A tyrosine on a helix, flanked by aliphatic side chains and a nearby proline-rich loop, marks this site on an archaeal methylated-DNA-[protein]-cysteine S-methyltransferase DNA binding domain-containing protein. The binder is a 123-residue nanobody. Everything said here about structure and binding comes from computed models, not measurements.

Target: MKHKTQFERDVLVATYRIPKGKLSTYKRIAMKIGRPKAYRAVANALHKNPLWPIIPCHRVVSSDGSFSGPKKGANARRNSLEKEGIPIIDGKAKITSQTLF

Starting nanobody: EVQLVESGGRLVRTGGSLRLSCAASGFTSNTFLVGWFRQAPGKEREVVAAILLYVGDLWHADFVKGRFTISRDNAKNTVYLQMNSLKPEDTAVYYCAAVSRFSSSSSEIKFYWGQGTQVTVSS

The predicted pose of the binder on its target:
């Protein structure tokens, strides 16, 4: 149980650090917190994020740039990321070396 | 138990300034955030500014950056929101809030809310 609580905190802290104008992926967050296989659990933790936008879960996308989770939340996250200057192409965030955090 | 009491909300003119206060007590080691939220008529409650107690950082929403500043006086157990360059769209009930875990081993969180203080910005 302690590992689940620490895991969720680590996900939120790592996500908090993503600057405006940048994005990351669930896989990269999982790697950064030392749990490289746990990318689905990272997504679940961020979709339950009760601290948006303090914890900017809209800056974390799938590795192909898609927005996971229920449609309403996915659309809101896409719109927020686009307003921060990340190009959205065919409904997916464009991931480049310049924007990837 | 966490207790939060806001004060300082009033009517001000566009361009004016106002300082909100939140008397905040009962924080434990499980309390990791304290901050200001607001709710305008017909809108959802939104976070304005916060202190992330675990990392010691201040956070401000983009729509208030450069205008609002959160701060804390630990000696007085008081959290402040300094509001400058006020606009009619800042009109809302402002709530002080704290966020805690239920226990050190729990991943669940609990929000504690003050009663709210009305800020009205006239044209």
């Amino acid at each position: 149980m302690k590992h689940k609580t620490q895991f969720e905190r680590d996900v939120l802290v790592a996500t908090y650090r993503i600057p405006k104008g940048k994005l990351s992926t669930y896989k990269r967050i999982a790697m950064k917190i030392g749990r490289p296989k746990a990318y689905r659990a990272v997504a679940n933790a961020l979709h339950k994020n009760p601290l948006w936008p303090i914890i900017p879960c809209h800056r974390v996308v799938s590795s192909d740039g898609s927005f996971s989770g229920p449609k309403k939340g996915a659309n809101a996250r896409r719109n927020s990321l686009e307003k921060e200057g990340i190009p959205i192409i065919d409904g997916k965030a464009k991931i480049t070396s310049q924007t990837l955090f | 138990e966490v207790q939060l009491v806001e004060s300082g909300g009033r009517l001000v003119r566009t361009g004016g300034s106002l300082r909100l206060s939140c008397a905040a007590s009962g924080f434990t080691s499980n309390t990791f955030l304290v901050g200001w939220f607001r709710q305008a008529p017909g809108k959802e409650r939104e976070v304005v500014a916060a202190i992330l107690l675990y990392v010691g950082d201040l956070w401000h929403a983009d729509f208030v950056k450069g205008r609002f500043t959160i701060s804390r006086d630990n000696a007085k157990n008081t959290v402040y929101l300094q509001m400058n360059s006020l606009k009619p769209e800042d009109t809302a009930v402002y709530y002080c809030a704290a966020v805690s875990r239920f226990s050190s081993s729990s991943s669940e969180i609990k929000f504690y809310w003050g009663q709210g203080t009305q800020v009205t910005v006239s044209s």

Residues are numbered sequentially along each chain, not by an antibody scheme. Each candidate carries mutations in the parent, meaning the best nanobody so far.

Q: What happens on mutating aspartate 57 to threonine in CDR2?

A: The mutation is predicted to weaken binding, so the parent stays. Asp57 lies against target Tyr16 and hydrogen-bonds to it, whereas the threonine variant cannot be placed reliably on the target. The carboxylate probably supplies a bond that the branched, neutral threonine cannot reproduce.

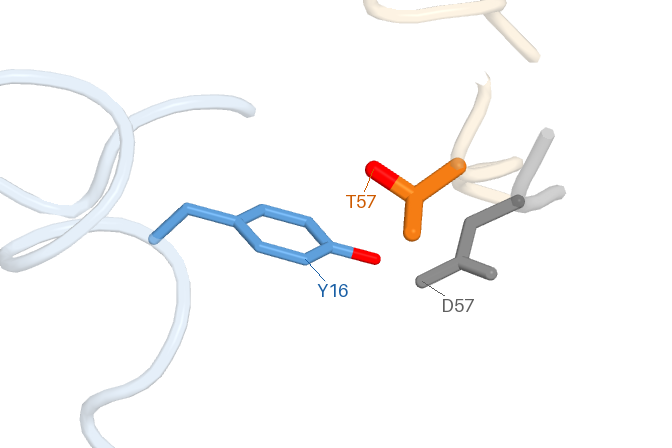
Aspartate 57 to threonine beside target Tyr16, with the old side chain gray, the new one orange and the target blue. In every panel, a dashed line is a polar contact in that particular model; the discussion ignores those that don't recur across predictions.

Q: How does serine 104 to lysine, in CDR3, fare?

A: Predicted binding is unchanged, and the parent is kept. Either residue only grazes target Thr5, so the added positive charge appears to find no partner.

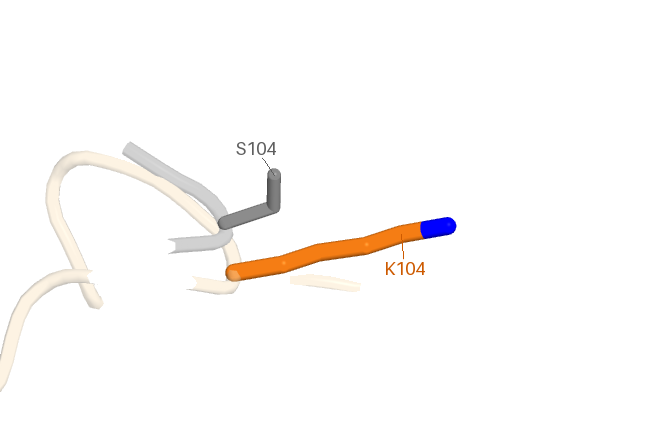
Serine 104 to lysine, with no target residue near enough to draw.

Q: What is the effect of phenylalanine 111 to valine in CDR3?

A: This candidate is less likely to bind, by the model, and is set aside. Phe111 merely brushes target Pro50 and Leu51, yet valine leaves the binding mode uncertain. Such light contact does not explain the loss; perhaps the ring supports the shape of CDR3.

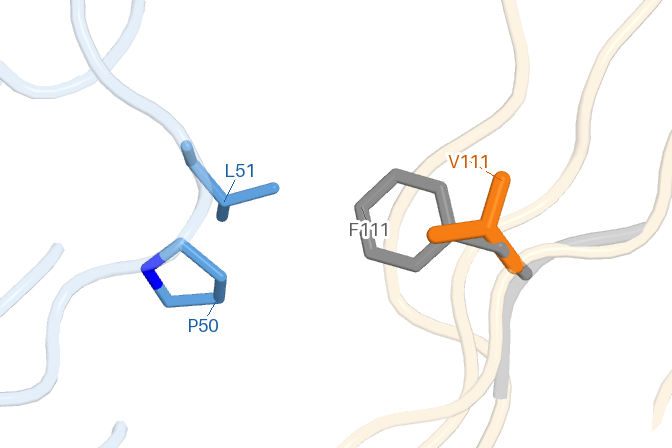
Phenylalanine 111 to valine, with target Pro50 and Leu51.

Q: What follows from tyrosine 54 to phenylalanine in CDR2?

A: It is predicted to strengthen binding greatly, and the candidate becomes the parent. Tyr54 rests against target Arg9. Phe54 instead makes a backbone hydrogen bond with that arginine and packs against target Val13 and Ile55. The side chains differ only by a hydroxyl, which is costly to bury without a partner, so its removal plausibly lets the ring settle into this nonpolar patch.

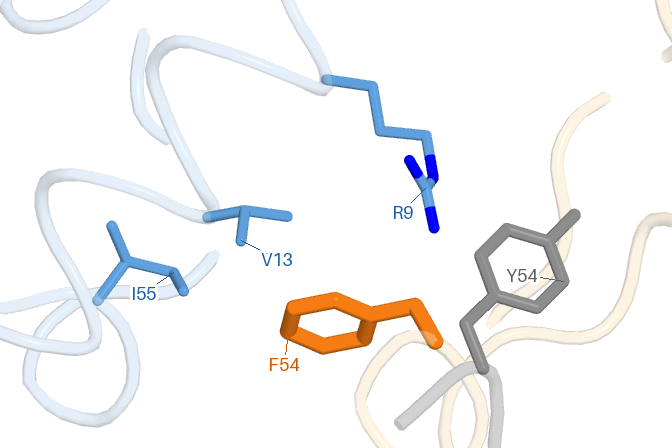
Tyrosine 54 to phenylalanine, with target Arg9, Val13 and Ile55.

Q: How does serine 106 to leucine, in CDR3, compare with the parent?

A: Expected affinity is about the same, so serine stays. Ser106 skims target Thr5, while Leu106 lies against target Glu8 and Leu12 and forms a backbone hydrogen bond with the glutamate. However, binder Ser107 loses its own hydrogen bond to that glutamate, and the gains and loss may cancel.

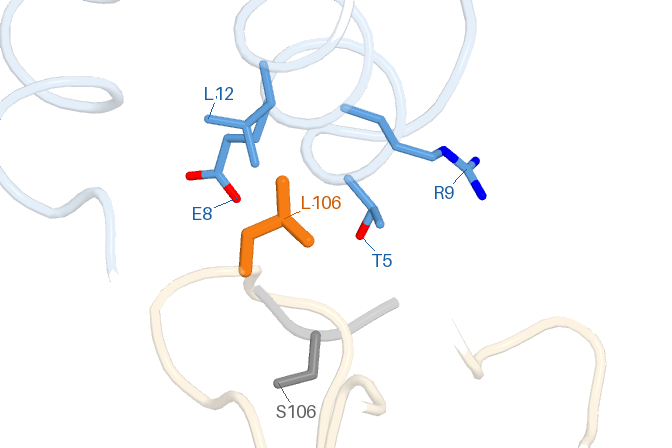
Serine 106 to leucine near target Thr5, Glu8 and Leu12, with the old binder laid onto the new pose.

Q: What comes of pairing leucine 52 to valine in CDR2 with isoleucine 109 to tyrosine in CDR3?

A: The pair is expected to enhance affinity, and both mutations are carried forward. Val52 keeps leucine's contact with target Tyr16 but gives up target Ile54, and position 109 stays on target Pro50. Elsewhere, binder Leu33 reaches target Ile54, binder Phe54 reaches target Leu12, and binder Arg101 forms a salt bridge with target Glu8, although binder Val55 leaves target Val13. The interface seems to reseat favorably, but neither mutation can be credited alone.

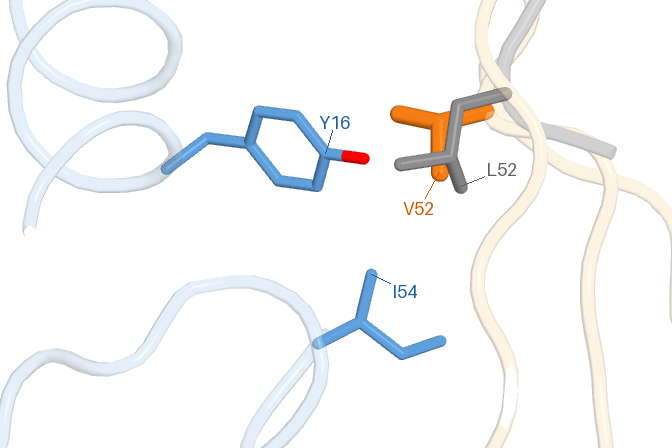
Leucine 52 to valine, with target Tyr16 and Ile54.

Q: What about leucine 33 to alanine in CDR1, with valine 52 to leucine and valine 55 to isoleucine in CDR2?

A: Predicted binding holds level, and the parent remains. Position 33 trades target Ile54 for target Leu51. Binder Leu52 and Ile55 keep their positions' contacts with target Tyr16 and add target Ile54 and Val13, respectively. Binder Val99 gains target Pro50, while binder Phe54 loses target Ile55. Nonpolar packing appears to be redistributed without net benefit.

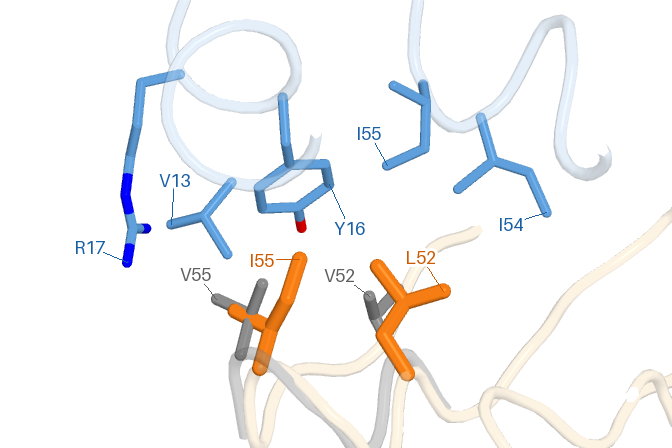
Valine 55 to isoleucine and valine 52 to leucine, with target Val13, Tyr16 and Ile54.

Q: And phenylalanine 32 to leucine in CDR1, together with valine 52 to leucine?

A: By the model, this candidate is about as likely to bind as the parent, which is kept. Position 32 swaps a glancing contact with target Arg9 for one with target Leu51. Leu52 adds target Ile54 as binder Leu33 shifts from there to target Leu51. Binder Val55 gains target Val13, and binder Arg101 slips off target Thr5. These look like even exchanges.

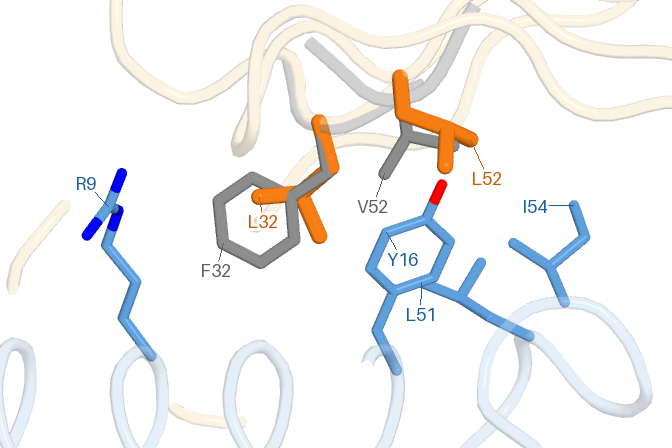
Valine 52 to leucine and phenylalanine 32 to leucine, with target Arg9, Tyr16, Leu51 and Ile54.

Q: What does tyrosine 109 to phenylalanine do in CDR3?

A: It leaves predicted binding unchanged, and tyrosine is retained. Both rings sit on target Pro50, which suggests that the hydroxyl matters little here.

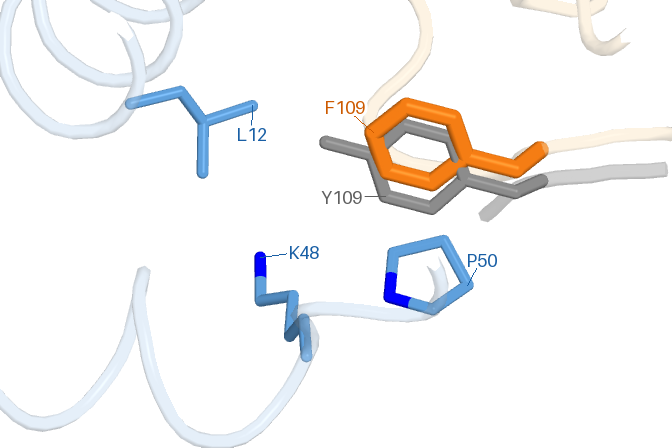
Tyrosine 109 to phenylalanine, with target Leu12, Lys48 and Pro50.

Q: What results from phenylalanine 32 to leucine, valine 55 to isoleucine and phenylalanine 102 to valine, one in each CDR?

A: Together they are predicted to boost binding, giving a new parent. Binder Ile55 spans target Val13 and Tyr16, where valine meets only the tyrosine. Position 32 moves its faint contact from target Arg9 to Leu51, neither residue at 102 touches the target consistently, and binder Phe54 loses target Ile55. Fuller packing against the helix may help, but the mutations at 32 and 55 also occur in neutral candidates, so the cause is unresolved.

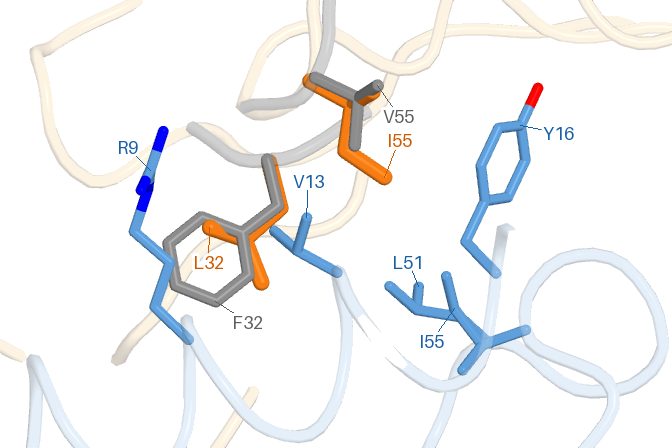
Valine 55 to isoleucine and phenylalanine 32 to leucine, with target Arg9, Val13, Tyr16 and Leu51.

Q: How does phenylalanine 111 to histidine, in CDR3, turn out?

A: No real change in affinity is expected, and the parent stands. Both rings lightly touch target Pro50. Binder Leu32 and Val99 gain packing against target Leu51 and Pro50, respectively, without evident benefit. Given the earlier result with valine, a flat ring may be what position 111 needs.

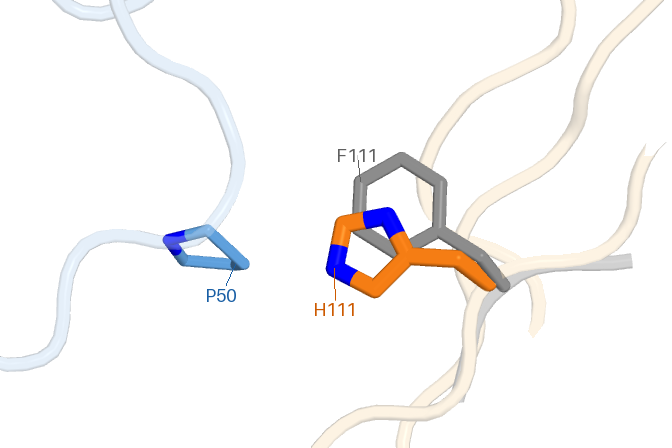
Phenylalanine 111 to histidine, with target Pro50.

Q: What is the outcome of tryptophan 59 to methionine in CDR2?

A: Predicted binding is sharply reduced, so tryptophan stays. Trp59 covers Pro53 and Ile54 in the target's loop, while methionine holds only the isoleucine. Binder Phe54 regains target Ile55, but this does not compensate. A broad aromatic face suits a proline ring, and a thin, flexible chain is probably a poor substitute.

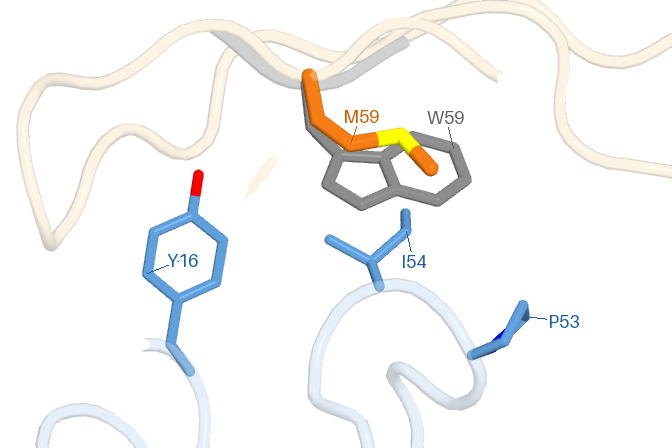
Tryptophan 59 to methionine, with target Tyr16, Pro53 and Ile54.

Q: What if leucine 33 to methionine in CDR1 accompanies isoleucine 55 to threonine in CDR2?

A: The combination is predicted to diminish binding greatly and is dropped. Met33 keeps target Leu51 but loses target Ile54, and Thr55 keeps target Tyr16 but loses target Val13, while binder Val99 gains target Pro50. Thinner packing and a hydroxyl beside a nonpolar patch could both contribute, though their effects cannot be separated.

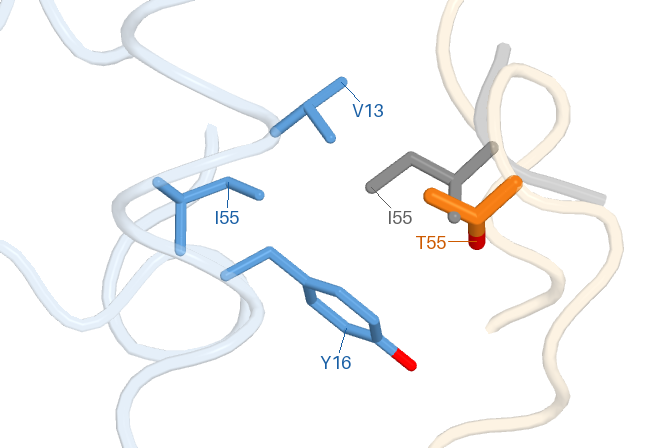
Isoleucine 55 to threonine, with target Val13, Tyr16 and Ile55.

Q: How do valine 52 to tyrosine and isoleucine 55 to valine fare together in CDR2?

A: They are expected to reduce affinity substantially, and neither is kept. Tyr52 leaves target Tyr16 for target Val13 and Ile55, while the shorter Val55 loses target Val13. Binder Phe54 comes away from target Leu12 and Leu51, and binder Ser107 loses its hydrogen bond to target Glu8. The bulky tyrosine may crowd its neighbors out of place.

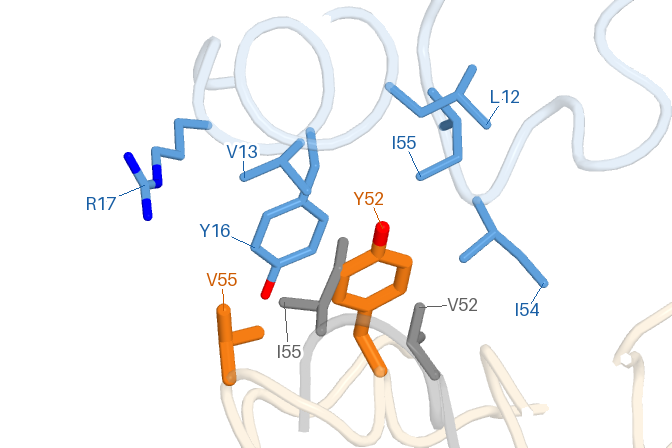
Valine 52 to tyrosine and isoleucine 55 to valine, with target Leu12, Val13, Tyr16 and Ile55.

Q: What about valine 52 to tryptophan in CDR2, with serine 107 to methionine and tyrosine 109 to glutamate in CDR3?

A: The model makes this candidate far less likely to bind, and the parent stays. In the parent, Val52 meets target Tyr16, Ser107 hydrogen-bonds to target Glu8, and Tyr109 rests on target Pro50. The variant yields no dependable complex to compare. Excess bulk, a lost hydroxyl and a charge facing proline are all possible causes.

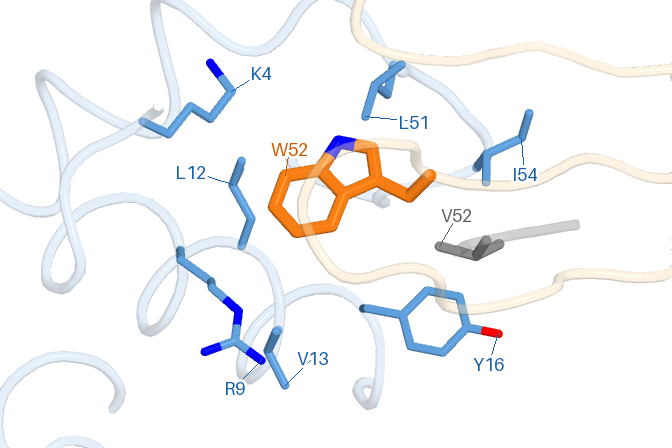
Valine 52 to tryptophan, with target residues including Val13, Tyr16 and Ile54.

Q: What happens with serine 106 to glycine in CDR3?

A: Predicted binding is essentially unchanged, so serine is retained. Ser106 grazes target Thr5, and glycine grazes both target Thr5 and Glu8. Binder Ser104 loses its backbone hydrogen bond with target Thr5 at no apparent cost, suggesting a forgiving edge of the interface.

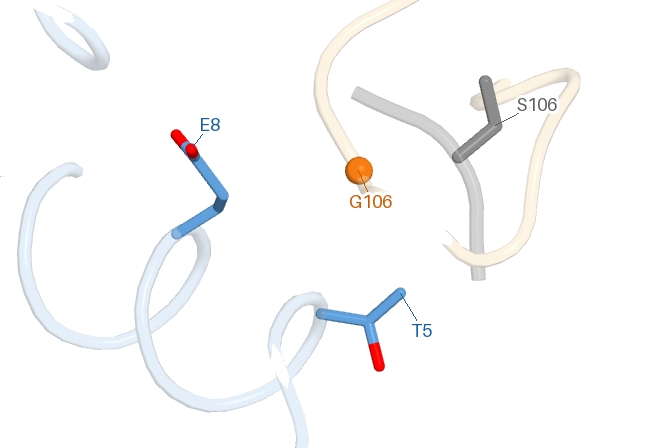
Serine 106 to glycine near target Thr5 and Glu8, with the old binder laid onto the new pose.

The best design overall is predicted to bind far better than the start. It carries phenylalanine 32 to leucine, leucine 52 to valine, tyrosine 54 to phenylalanine, valine 55 to isoleucine, phenylalanine 102 to valine and isoleucine 109 to tyrosine, and its interface is modelled with confidence.

Best nanobody: EVQLVESGGRLVRTGGSLRLSCAASGFTSNTLLVGWFRQAPGKEREVVAAIVLFIGDLWHADFVKGRFTISRDNAKNTVYLQMNSLKPEDTAVYYCAAVSRVSSSSSEYKFYWGQGTQVTVSS

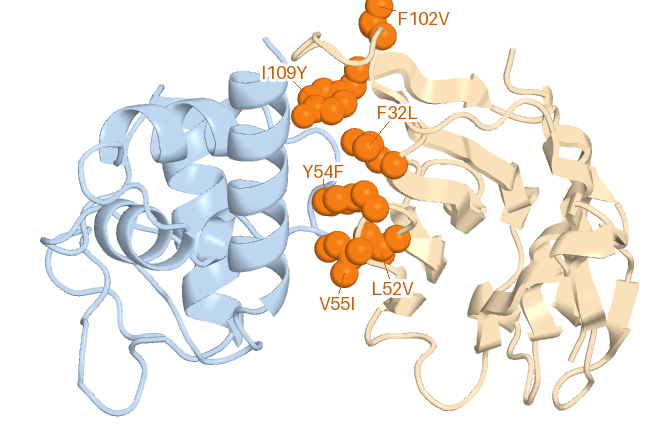
The whole final complex, with the target pale blue, the binder pale orange and side chains that differ from the start as orange spheres.

Against this target, the predictions favor a closely fitted nonpolar surface centered on CDR2. On the helix side, they favor phenylalanine at binder position 54, against target Arg9, Leu12 and Val13 and the loop's Leu51. Around target Tyr16, they favor modest aliphatic residues at binder 52 and 55, with a hydrogen-bonding aspartate at 57. The target's loop is best served by binder Trp59 and framework Val47 over its Pro53 and Ile54, binder Leu33 on its Leu51 and Ile54, and tyrosine or phenylalanine at binder 109 on its Pro50.

Polar contacts border this core: binder Arg101 and Ser107 engage target Glu8, and binder Asp62 pairs with target Lys20, though none is tested alone. Binder positions 104 and 106 tolerate the changes tried. The predictions disfavor tyrosine at 54, threonine at 57, methionine at 59 and loss of the ring at 111. Less certainly, because these mutations come in combinations, they also argue against large aromatics at 52, a polar residue at 55, methionine at 33 or 107, and glutamate at 109.